Side-chain swaps in an antibody against a helix-turn-helix protein

The target is a helix-turn-helix type 11 domain-containing protein from Prevotellaceae.

Target sequence: MELRNEIHRLNSLHRLIKMCNTGSPDELAHKLHISKRHLYNVLDDLRALGAKIDYSRSDYTFYYTNSFELHLVLII

Starting antibody Fv, numbered sequentially along its heavy (H:) and light (L:) chains: VH: EVQLVQSGAEVKKPGESLKISCKGSGYTNNAGSFGWVRQMPGKGLEWMGIIPLVNGDTRYSPSFQGQVTISADKSISTAYLQWSSLKASDTAMYYCARPSKEHPAYAFWGQGTLVTVSS VL: DIQMTQSPSSLSASVGDRVTITCRASQSIIDDLNWYQQKPGKAPKLLIYAADNLQSGVPSRFSGSGSGTDFTLTISSLQPEDFATYYCQQDYRYPFTFGQGTKVEVK

Structure prediction before any mutation:
Amino acid sequence: MELRNEIHRLNSLHRLIKMCNTGSPDELAHKLHISKRHLYNVLDDLRALGAKIDYSRSDYTFYYTNSFELHLVLII
Amino acid sequence: EVQLVQSGAEVKKPGESLKISCKGSGYTNNAGSFGWVRQMPGKGLEWMGIIPLVNGDTRYSPSFQGQVTISADKSISTAYLQWSSLKASDTAMYYCARPSKEHPAYAFWGQGTLVTVSS
Amino acid sequence: DIQMTQSPSSLSASVGDRVTITCRASQSIIDDLNWYQQKPGKAPKLLIYAADNLQSGVPSRFSGSGSGTDFTLTISSLQPEDFATYYCQQDYRYPFTFGQGTKVEVK
């Protein structure tokens, strides 16, 4: 249950970053129903998987600076 | 309230250039992306490409790569779709679309711009 | 590219019918599947995002299900305003391809 929720959260974060539509760190953490600390941990997880992520203060979004694609497989 | 307003219908001849626009409003803190979607007469929806406003890193469907140019003017929240030399096969309805703040699916759509290319 | 195949291409139904439309992805897209409705002369309208999430303002008779490669849009009791063309779309990986559409017509 908790692992499945984390996988869906990771995928949701990835899609928001890919579309440049995350909002500020506070807004994004609120959207995902997590703390900012947890948000930065998930962002670090994406970085460990090869993503390069920057934040735009003027556009209020995280975004990728490399060609990063996340592939997740759920086996139920 | 987010709105996408597209430029008006166009009637053109083959070989002419064209640039159509999509202006977004009502989107506070405005990053995000504009997508373009083609619909040929009587046909389905075709994803053409997307431009994120934060960095302009445009992505095209392979079917449209090199055939159109997608661009944006971030200062006026406006995306553009342009052809250097129109063909009769470019006759179609063209929609712009944007995600909502809550999810990446296209929650907001422009009214469409009809482009007619004929001799 | 991820190909999205809808089934059926068209169907005839009566008001009150339960309508089911399927969408198959050529590879796993997790739950990154959206459903849109389009009426003649109108822009598409988002119904369902991320496989099973109902967009705000969309009637509860619409529902989505599925994950991986096989997805379903269901209209539990068809209403007169539901005669339209329906499209699925994946937003998992560029290009964000649409299915070919399913036209729901009055019987």

Every structure and outcome here comes from computed predictions of the interface, and no affinity has been measured.

What happens when H:Ala105 goes to Ser in CDR-H3 and L:Arg93 to Val in CDR-L3?

Result: A predicted gain, and this design becomes the template, the running best on which later swaps are made. The starting antibody has no reliable placement on the target. Now L:Val93 rests against target His71 (unprefixed residues are always the target's), while H:Ser105 has no consistent partner. Removing a long, positive side chain may suit this surface, but the credit belongs to the pair.

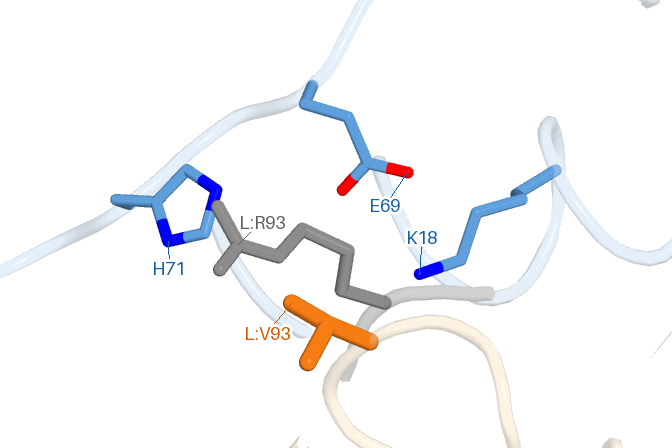
L:Arg93 to Val near Lys18, Glu69 and His71, with the old side chain gray, the new one orange and target residues blue. The close-ups each come from a single predicted structure, whose polar contacts are dashed; the description keeps to bonds found in a majority of the models.

How does CDR-L1 take L:Ile30 to Tyr together with L:Asp32 to Tyr?

Result: The pair is predicted to diminish binding and is dropped. L:Ile30 lies against His8, Leu72 and Leu74; its replacement hydrogen-bonds to His8 but leaves both leucines. L:Tyr32 reaches the backbone of Asn11 and Ser12 but cannot keep the aspartate's salt bridge to Arg15, and L:Asp31 loses its hydrogen bond to His8. The new bonds apparently fail to repay these losses.

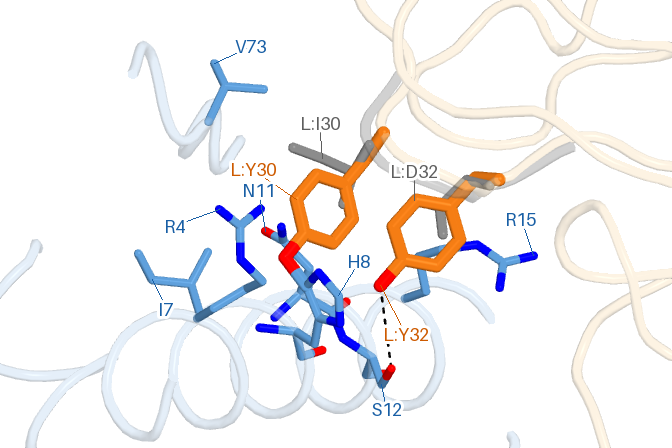
L:Ile30 to Tyr and L:Asp32 to Tyr beside His8, Asn11, Ser12 and Arg15.

What about L:Asp32 to Glu on its own?

Result: A large predicted loss, so the template stands. The aspartate hydrogen-bonds to Asn11 and pairs with Arg15, one helical turn apart. With glutamate, the antibody can no longer be placed reliably. The charge is unchanged, which suggests that side-chain length and geometry matter here.

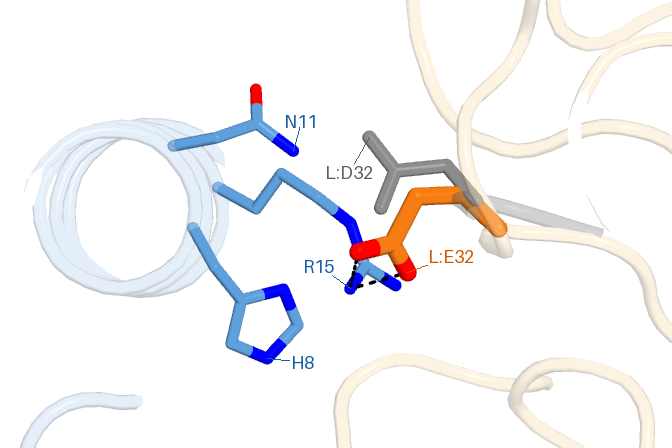
L:Asp32 to Glu with His8, Asn11 and Arg15.

Does H:Ser100 to Thr make a difference in CDR-H3?

Result: Predicted binding is about the same, and serine stays. Both residues hydrogen-bond to Asn21 through their backbone, a contact that an extra side-chain methyl group need not disturb.

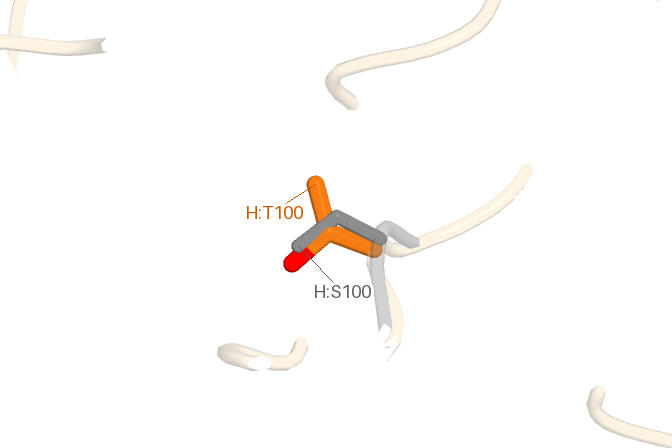
H:Ser100 to Thr, with no target residue near enough to draw.

What follows from L:Tyr94 to Val in CDR-L3?

Result: This swap is predicted to impair binding severely and is discarded. The tyrosine leans on Lys18 and hydrogen-bonds to its backbone, whereas the valine design has no dependable docking position. A short, branched side chain probably cannot fill the space of the aromatic ring.

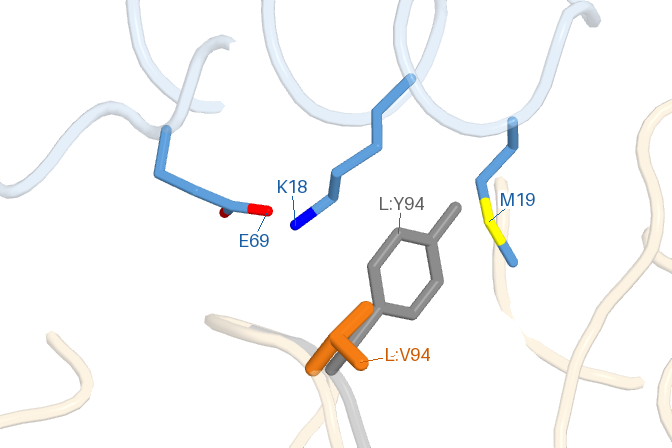
L:Tyr94 to Val near Lys18, Met19 and Glu69.

How does H:Ser33 to Tyr fare in CDR-H1?

Result: The design is expected to be a stronger binder and becomes the template. Serine hydrogen-bonds to the backbone of Met19, and tyrosine trades that bond for close packing with the same residue. Covering a greasy methionine with a broad ring seems worth more than the small polar contact.

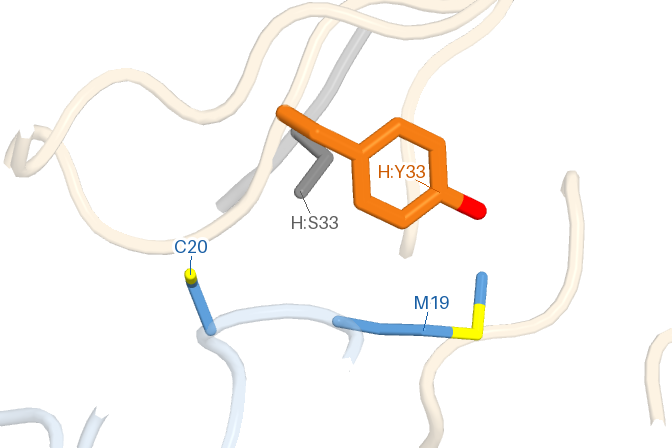
H:Ser33 to Tyr beside Met19 and Cys20.

What does H:Pro99 to Gly do in CDR-H3?

Result: It is predicted to boost binding and is carried forward. Proline sits against Asn21; glycine makes no lasting contact, and H:Pro104 meets Asn21 instead. A more flexible loop may settle differently, though the contacts do not clearly explain the outcome. The salt bridge from L:Asp32 to Arg15 disappears, so that bridge seems dispensable.

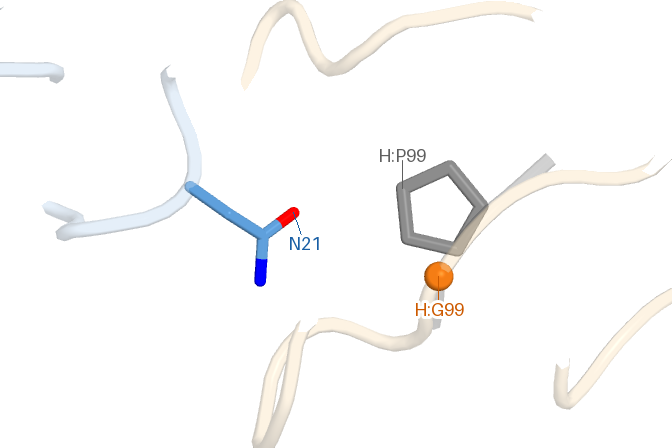
H:Pro99 to Gly next to Asn21.

And L:Ala50 to Gln, in CDR-L2?

Result: A predicted gain, which joins the template. Alanine has no regular partner, but the longer glutamine reaches Ser12 with a hydrogen bond, plausibly a good match for this polar stretch of helix. Elsewhere, L:Ile30 gains contact with His8 and L:Tyr94 loses its packing against Lys18.

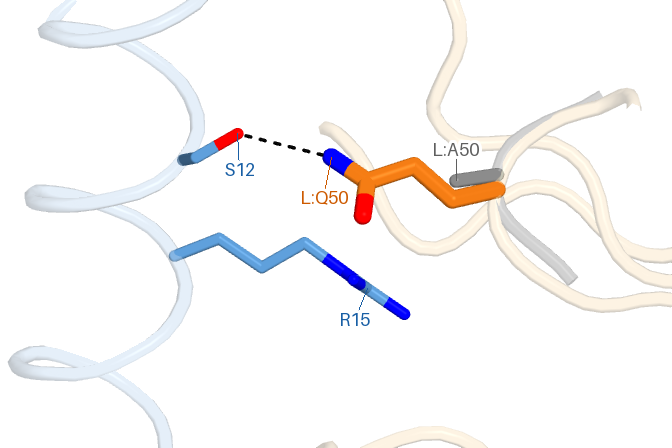
L:Ala50 to Gln with Ser12 and Arg15.

What is the effect of L:Tyr92 to Asn in CDR-L3?

Result: There is no clear predicted change, and tyrosine is kept. Asparagine gives up the contact with Asn11 and the hydrogen bond to the Leu72 backbone, but keeps its own backbone bond to Lys18. L:Tyr94 also settles back against Lys18, which may offset the losses.

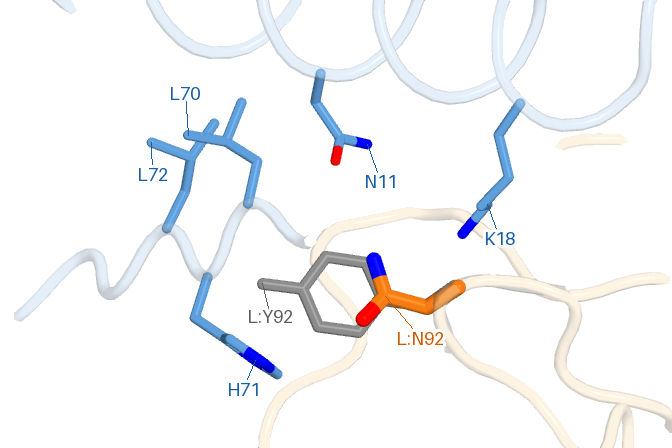
L:Tyr92 to Asn among Asn11, Lys18, Leu70, His71 and Leu72.

What if CDR-H3 takes H:Gly99 back to Pro along with H:Tyr106 to Met?

Result: Together they are predicted to improve binding, giving a new template. H:Pro99 takes over the Asn21 contact from H:Pro104. H:Tyr106 only grazes Met19, and the methionine replacing it has no persistent target contact. Since glycine was favored earlier, the best residue at H:99 may depend on its surroundings, but this step cannot separate the two swaps.

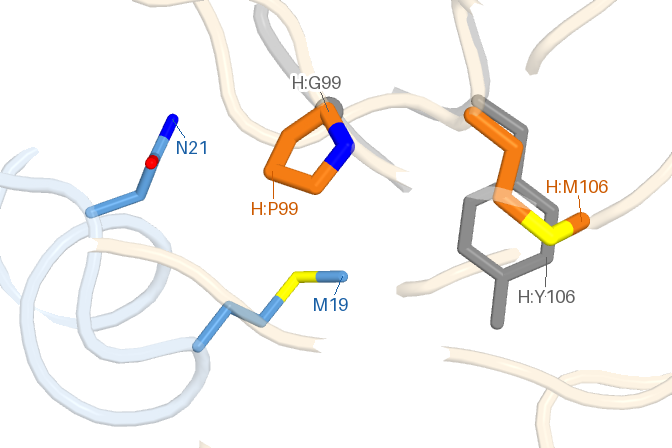
H:Gly99 to Pro and H:Tyr106 to Met, with Met19 and Asn21.

Does H:Gly56 to Ser matter in CDR-H2?

Result: The prediction hardly moves, so glycine remains. Neither residue engages the target consistently, leaving the added hydroxyl without a partner there.

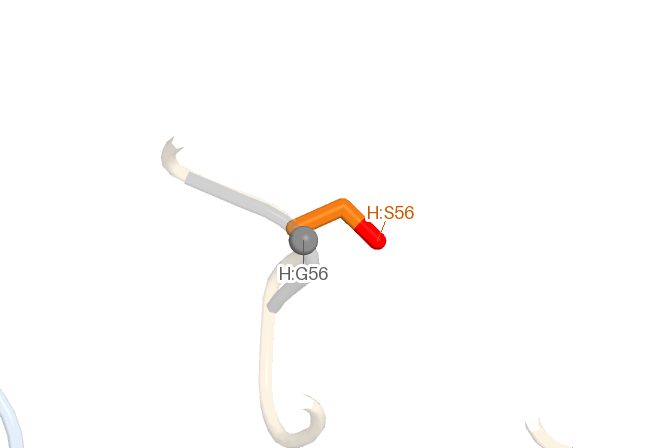
H:Gly56 to Ser, with no target residue close enough to show.

How do H:Ile50 to Phe and H:Leu53 to Tyr work in the same loop?

Result: Predicted binding stays level, and neither is adopted. Phenylalanine turns a glancing contact with Met19 into a firmer one, while tyrosine skims Asp59 just as leucine does. With H:Tyr33 already against Met19, another ring may have little to add.

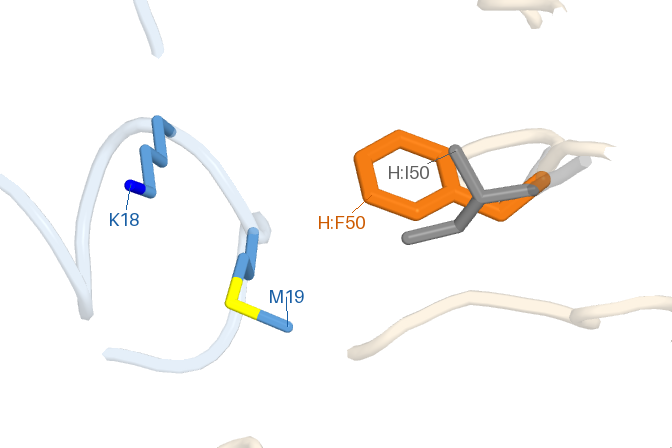
H:Ile50 to Phe near Lys18 and Met19.

What comes of L:Tyr94 to Phe?

Result: The design is expected to bind about as well as the template, which is retained. Without the hydroxyl, the hydrogen bond to the Lys18 backbone goes, and the ring only brushes Lys18 and Glu69. Set beside the valine step, this suggests that the ring matters more than the bond.

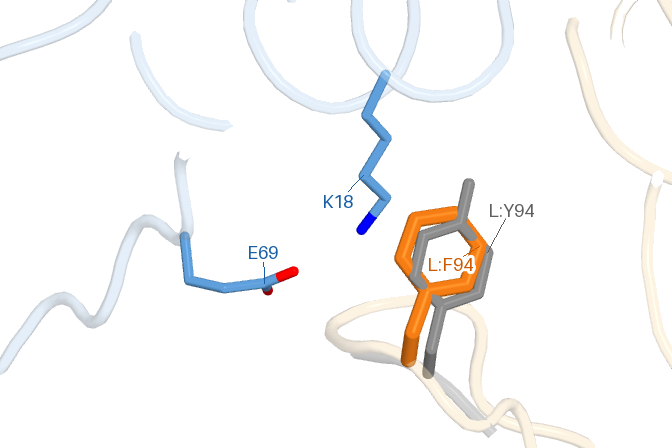
L:Tyr94 to Phe with Lys18 and Glu69.

How does the antibody respond to L:Asn34 to Gly in CDR-L1?

Result: It is expected to be a much weaker binder, so asparagine stays. L:Asn34 has only a marginal contact with Arg15, and glycine has no steady one. Yet CDR-H3 shifts its hold: H:Pro99 and H:His103 lose Asn21, and H:Pro104 loses Leu16. L:Asp32 regains its salt bridge and L:Gln50 presses against Arg15, evidently without compensating. This position usually lies where the two chains meet, so the asparagine may support the heavy-chain loop.

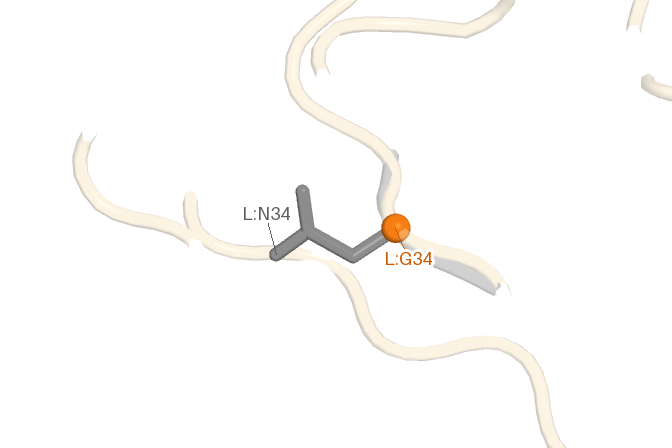
L:Asn34 to Gly, with the old binder laid onto the new pose and no target residue near enough to draw.

What happens with L:Asp32 to Asn plus L:Gln50 to Ala?

Result: The pair is neutral in the prediction and is not kept. Asparagine preserves the hydrogen bond to Asn11 but loses the packing with Arg15. Alanine forfeits the glutamine's bonds, which in this template reach both Ser12 and Arg15. L:Asp91 and L:Tyr94 lose their hydrogen bonds to Lys18, though L:Tyr94 regains packing there. The contacts do not explain why so many losses cost so little, and one swap could be masking the other.

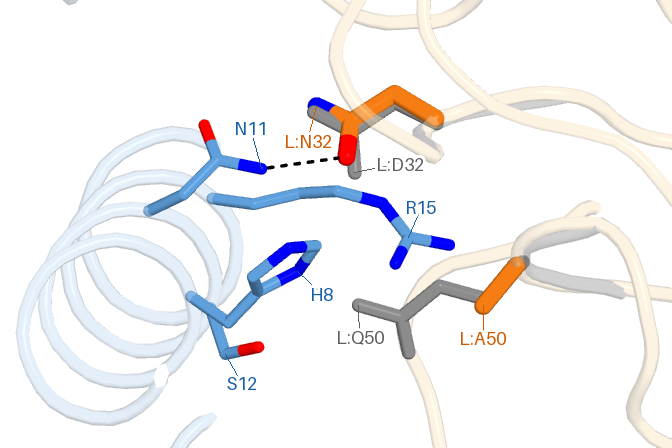
L:Asp32 to Asn and L:Gln50 to Ala along His8, Asn11, Ser12 and Arg15.

What does H:Ala31 to Arg bring to CDR-H1?

Result: No appreciable predicted change follows, and alanine remains. Alanine nestles against Asp59. Arginine instead lies along Asn21 and forms a salt bridge with Glu27, while L:Val93 regains His71. The arginine also comes close to the positive Lys31, so attraction and repulsion may roughly cancel.

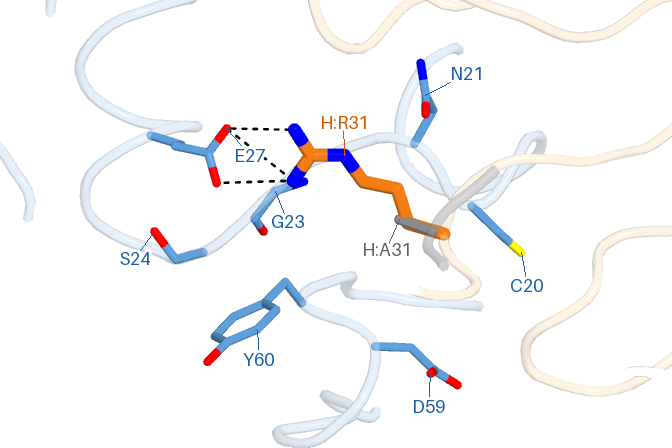
H:Ala31 to Arg near Asn21, Glu27 and Asp59.

How do H:Tyr33 to Ile and H:Ser105 to Tyr fare together?

Result: They are predicted to diminish binding sharply, and the template is unchanged. Isoleucine still touches Met19. H:Ser105, which by now hydrogen-bonds to Arg15, gives way to a ring lying against that arginine. The backbone bond of L:Asp91 moves from Lys18 to Arg15, and L:Tyr94 exchanges its bond to Lys18 for packing. Crowding around Arg15 is one possible cause and poorer coverage of Met19 another; neither swap is tested alone.

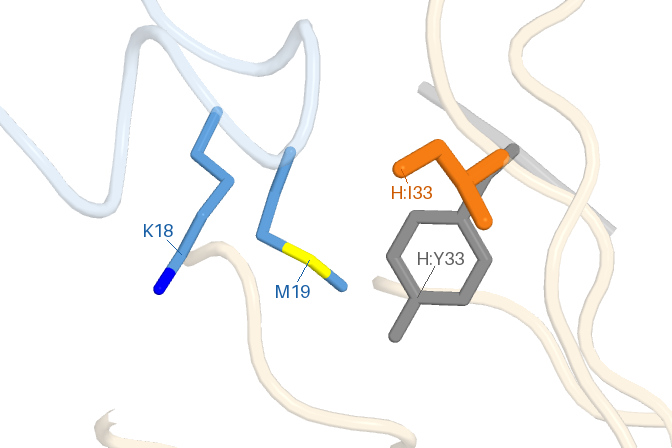
H:Tyr33 to Ile beside Lys18 and Met19.

What does L:Asp32 to Trp do?

Result: A predicted loss, so aspartate stays. Tryptophan keeps contact with Arg15 but drops the hydrogen bond to Asn11. Bonds from L:Asp31 to His8, L:Gln50 to Ser12 and L:Asp91 to Lys18 also vanish, despite added packing by H:Ile50 and L:Tyr94. The bulky ring probably nudges the light chain out of register with the helix. Every larger residue tried here accompanies a predicted loss, though size alone does not explain why glutamate fares worst.

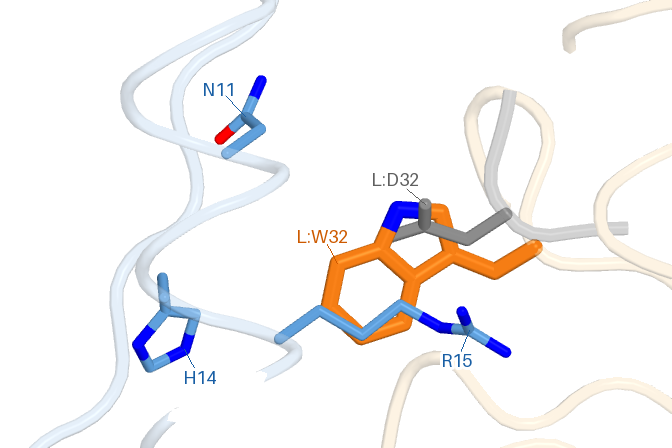
L:Asp32 to Trp with Asn11, His14 and Arg15.

The best design overall is the template formed when H:Pro99 returns alongside H:Met106. It differs from the start by H:Ser33 to Tyr, H:Ala105 to Ser, H:Tyr106 to Met, L:Ala50 to Gln and L:Arg93 to Val. It has a confidently modelled interface and is expected to be a far stronger binder than the starting antibody.

Final sequence: VH: EVQLVQSGAEVKKPGESLKISCKGSGYTNNAGYFGWVRQMPGKGLEWMGIIPLVNGDTRYSPSFQGQVTISADKSISTAYLQWSSLKASDTAMYYCARPSKEHPSMAFWGQGTLVTVSS VL: DIQMTQSPSSLSASVGDRVTITCRASQSIIDDLNWYQQKPGKAPKLLIYQADNLQSGVPSRFSGSGSGTDFTLTISSLQPEDFATYYCQQDYVYPFTFGQGTKVEVK

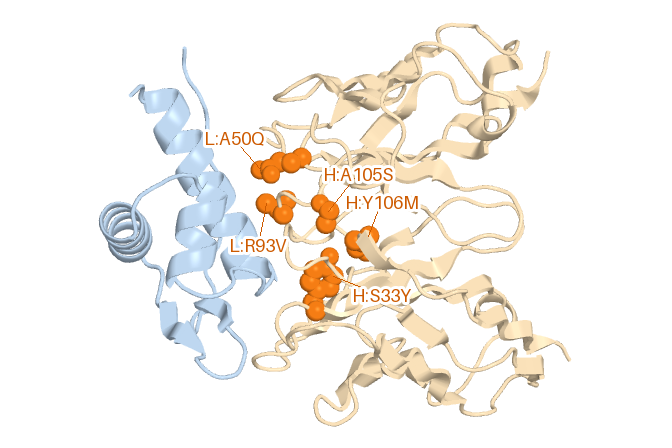
The whole final complex, with the target pale blue, the binder pale orange and side chains that differ from the start as orange spheres.

So what does this target want from a binder? The predictions favor polar partners along the helix face bearing His8, Asn11, Ser12 and Arg15: L:Asp31, a compact hydrogen-bonding residue at L:32, a glutamine at L:50, H:Ser105, and L:Asp91, which forms a salt bridge with Arg15. Toward Lys18 and Met19 they favor rings, with tyrosine at H:33 and tyrosine or phenylalanine at L:94, accompanied by L:Phe96 and H:Pro104.

Around this center, the modelled CDR-H3 holds Asn21 through H:Pro99 and the backbones of H:100 and H:103. L:Ile30 covers Leu72, H:Val54 meets Thr61 and Tyr63, and H:Lys74 and H:Lys101 pair with Asp59 and Glu27, although these last three binder residues are never varied.

The predictions argue against enlarging L:32, shrinking L:94 to valine, stripping the side chain from L:Asn34, and combining H:Ile33 with H:Tyr105. They also give little reward for a salt bridge beside a like charge, or for extra bulk where Met19 is already covered.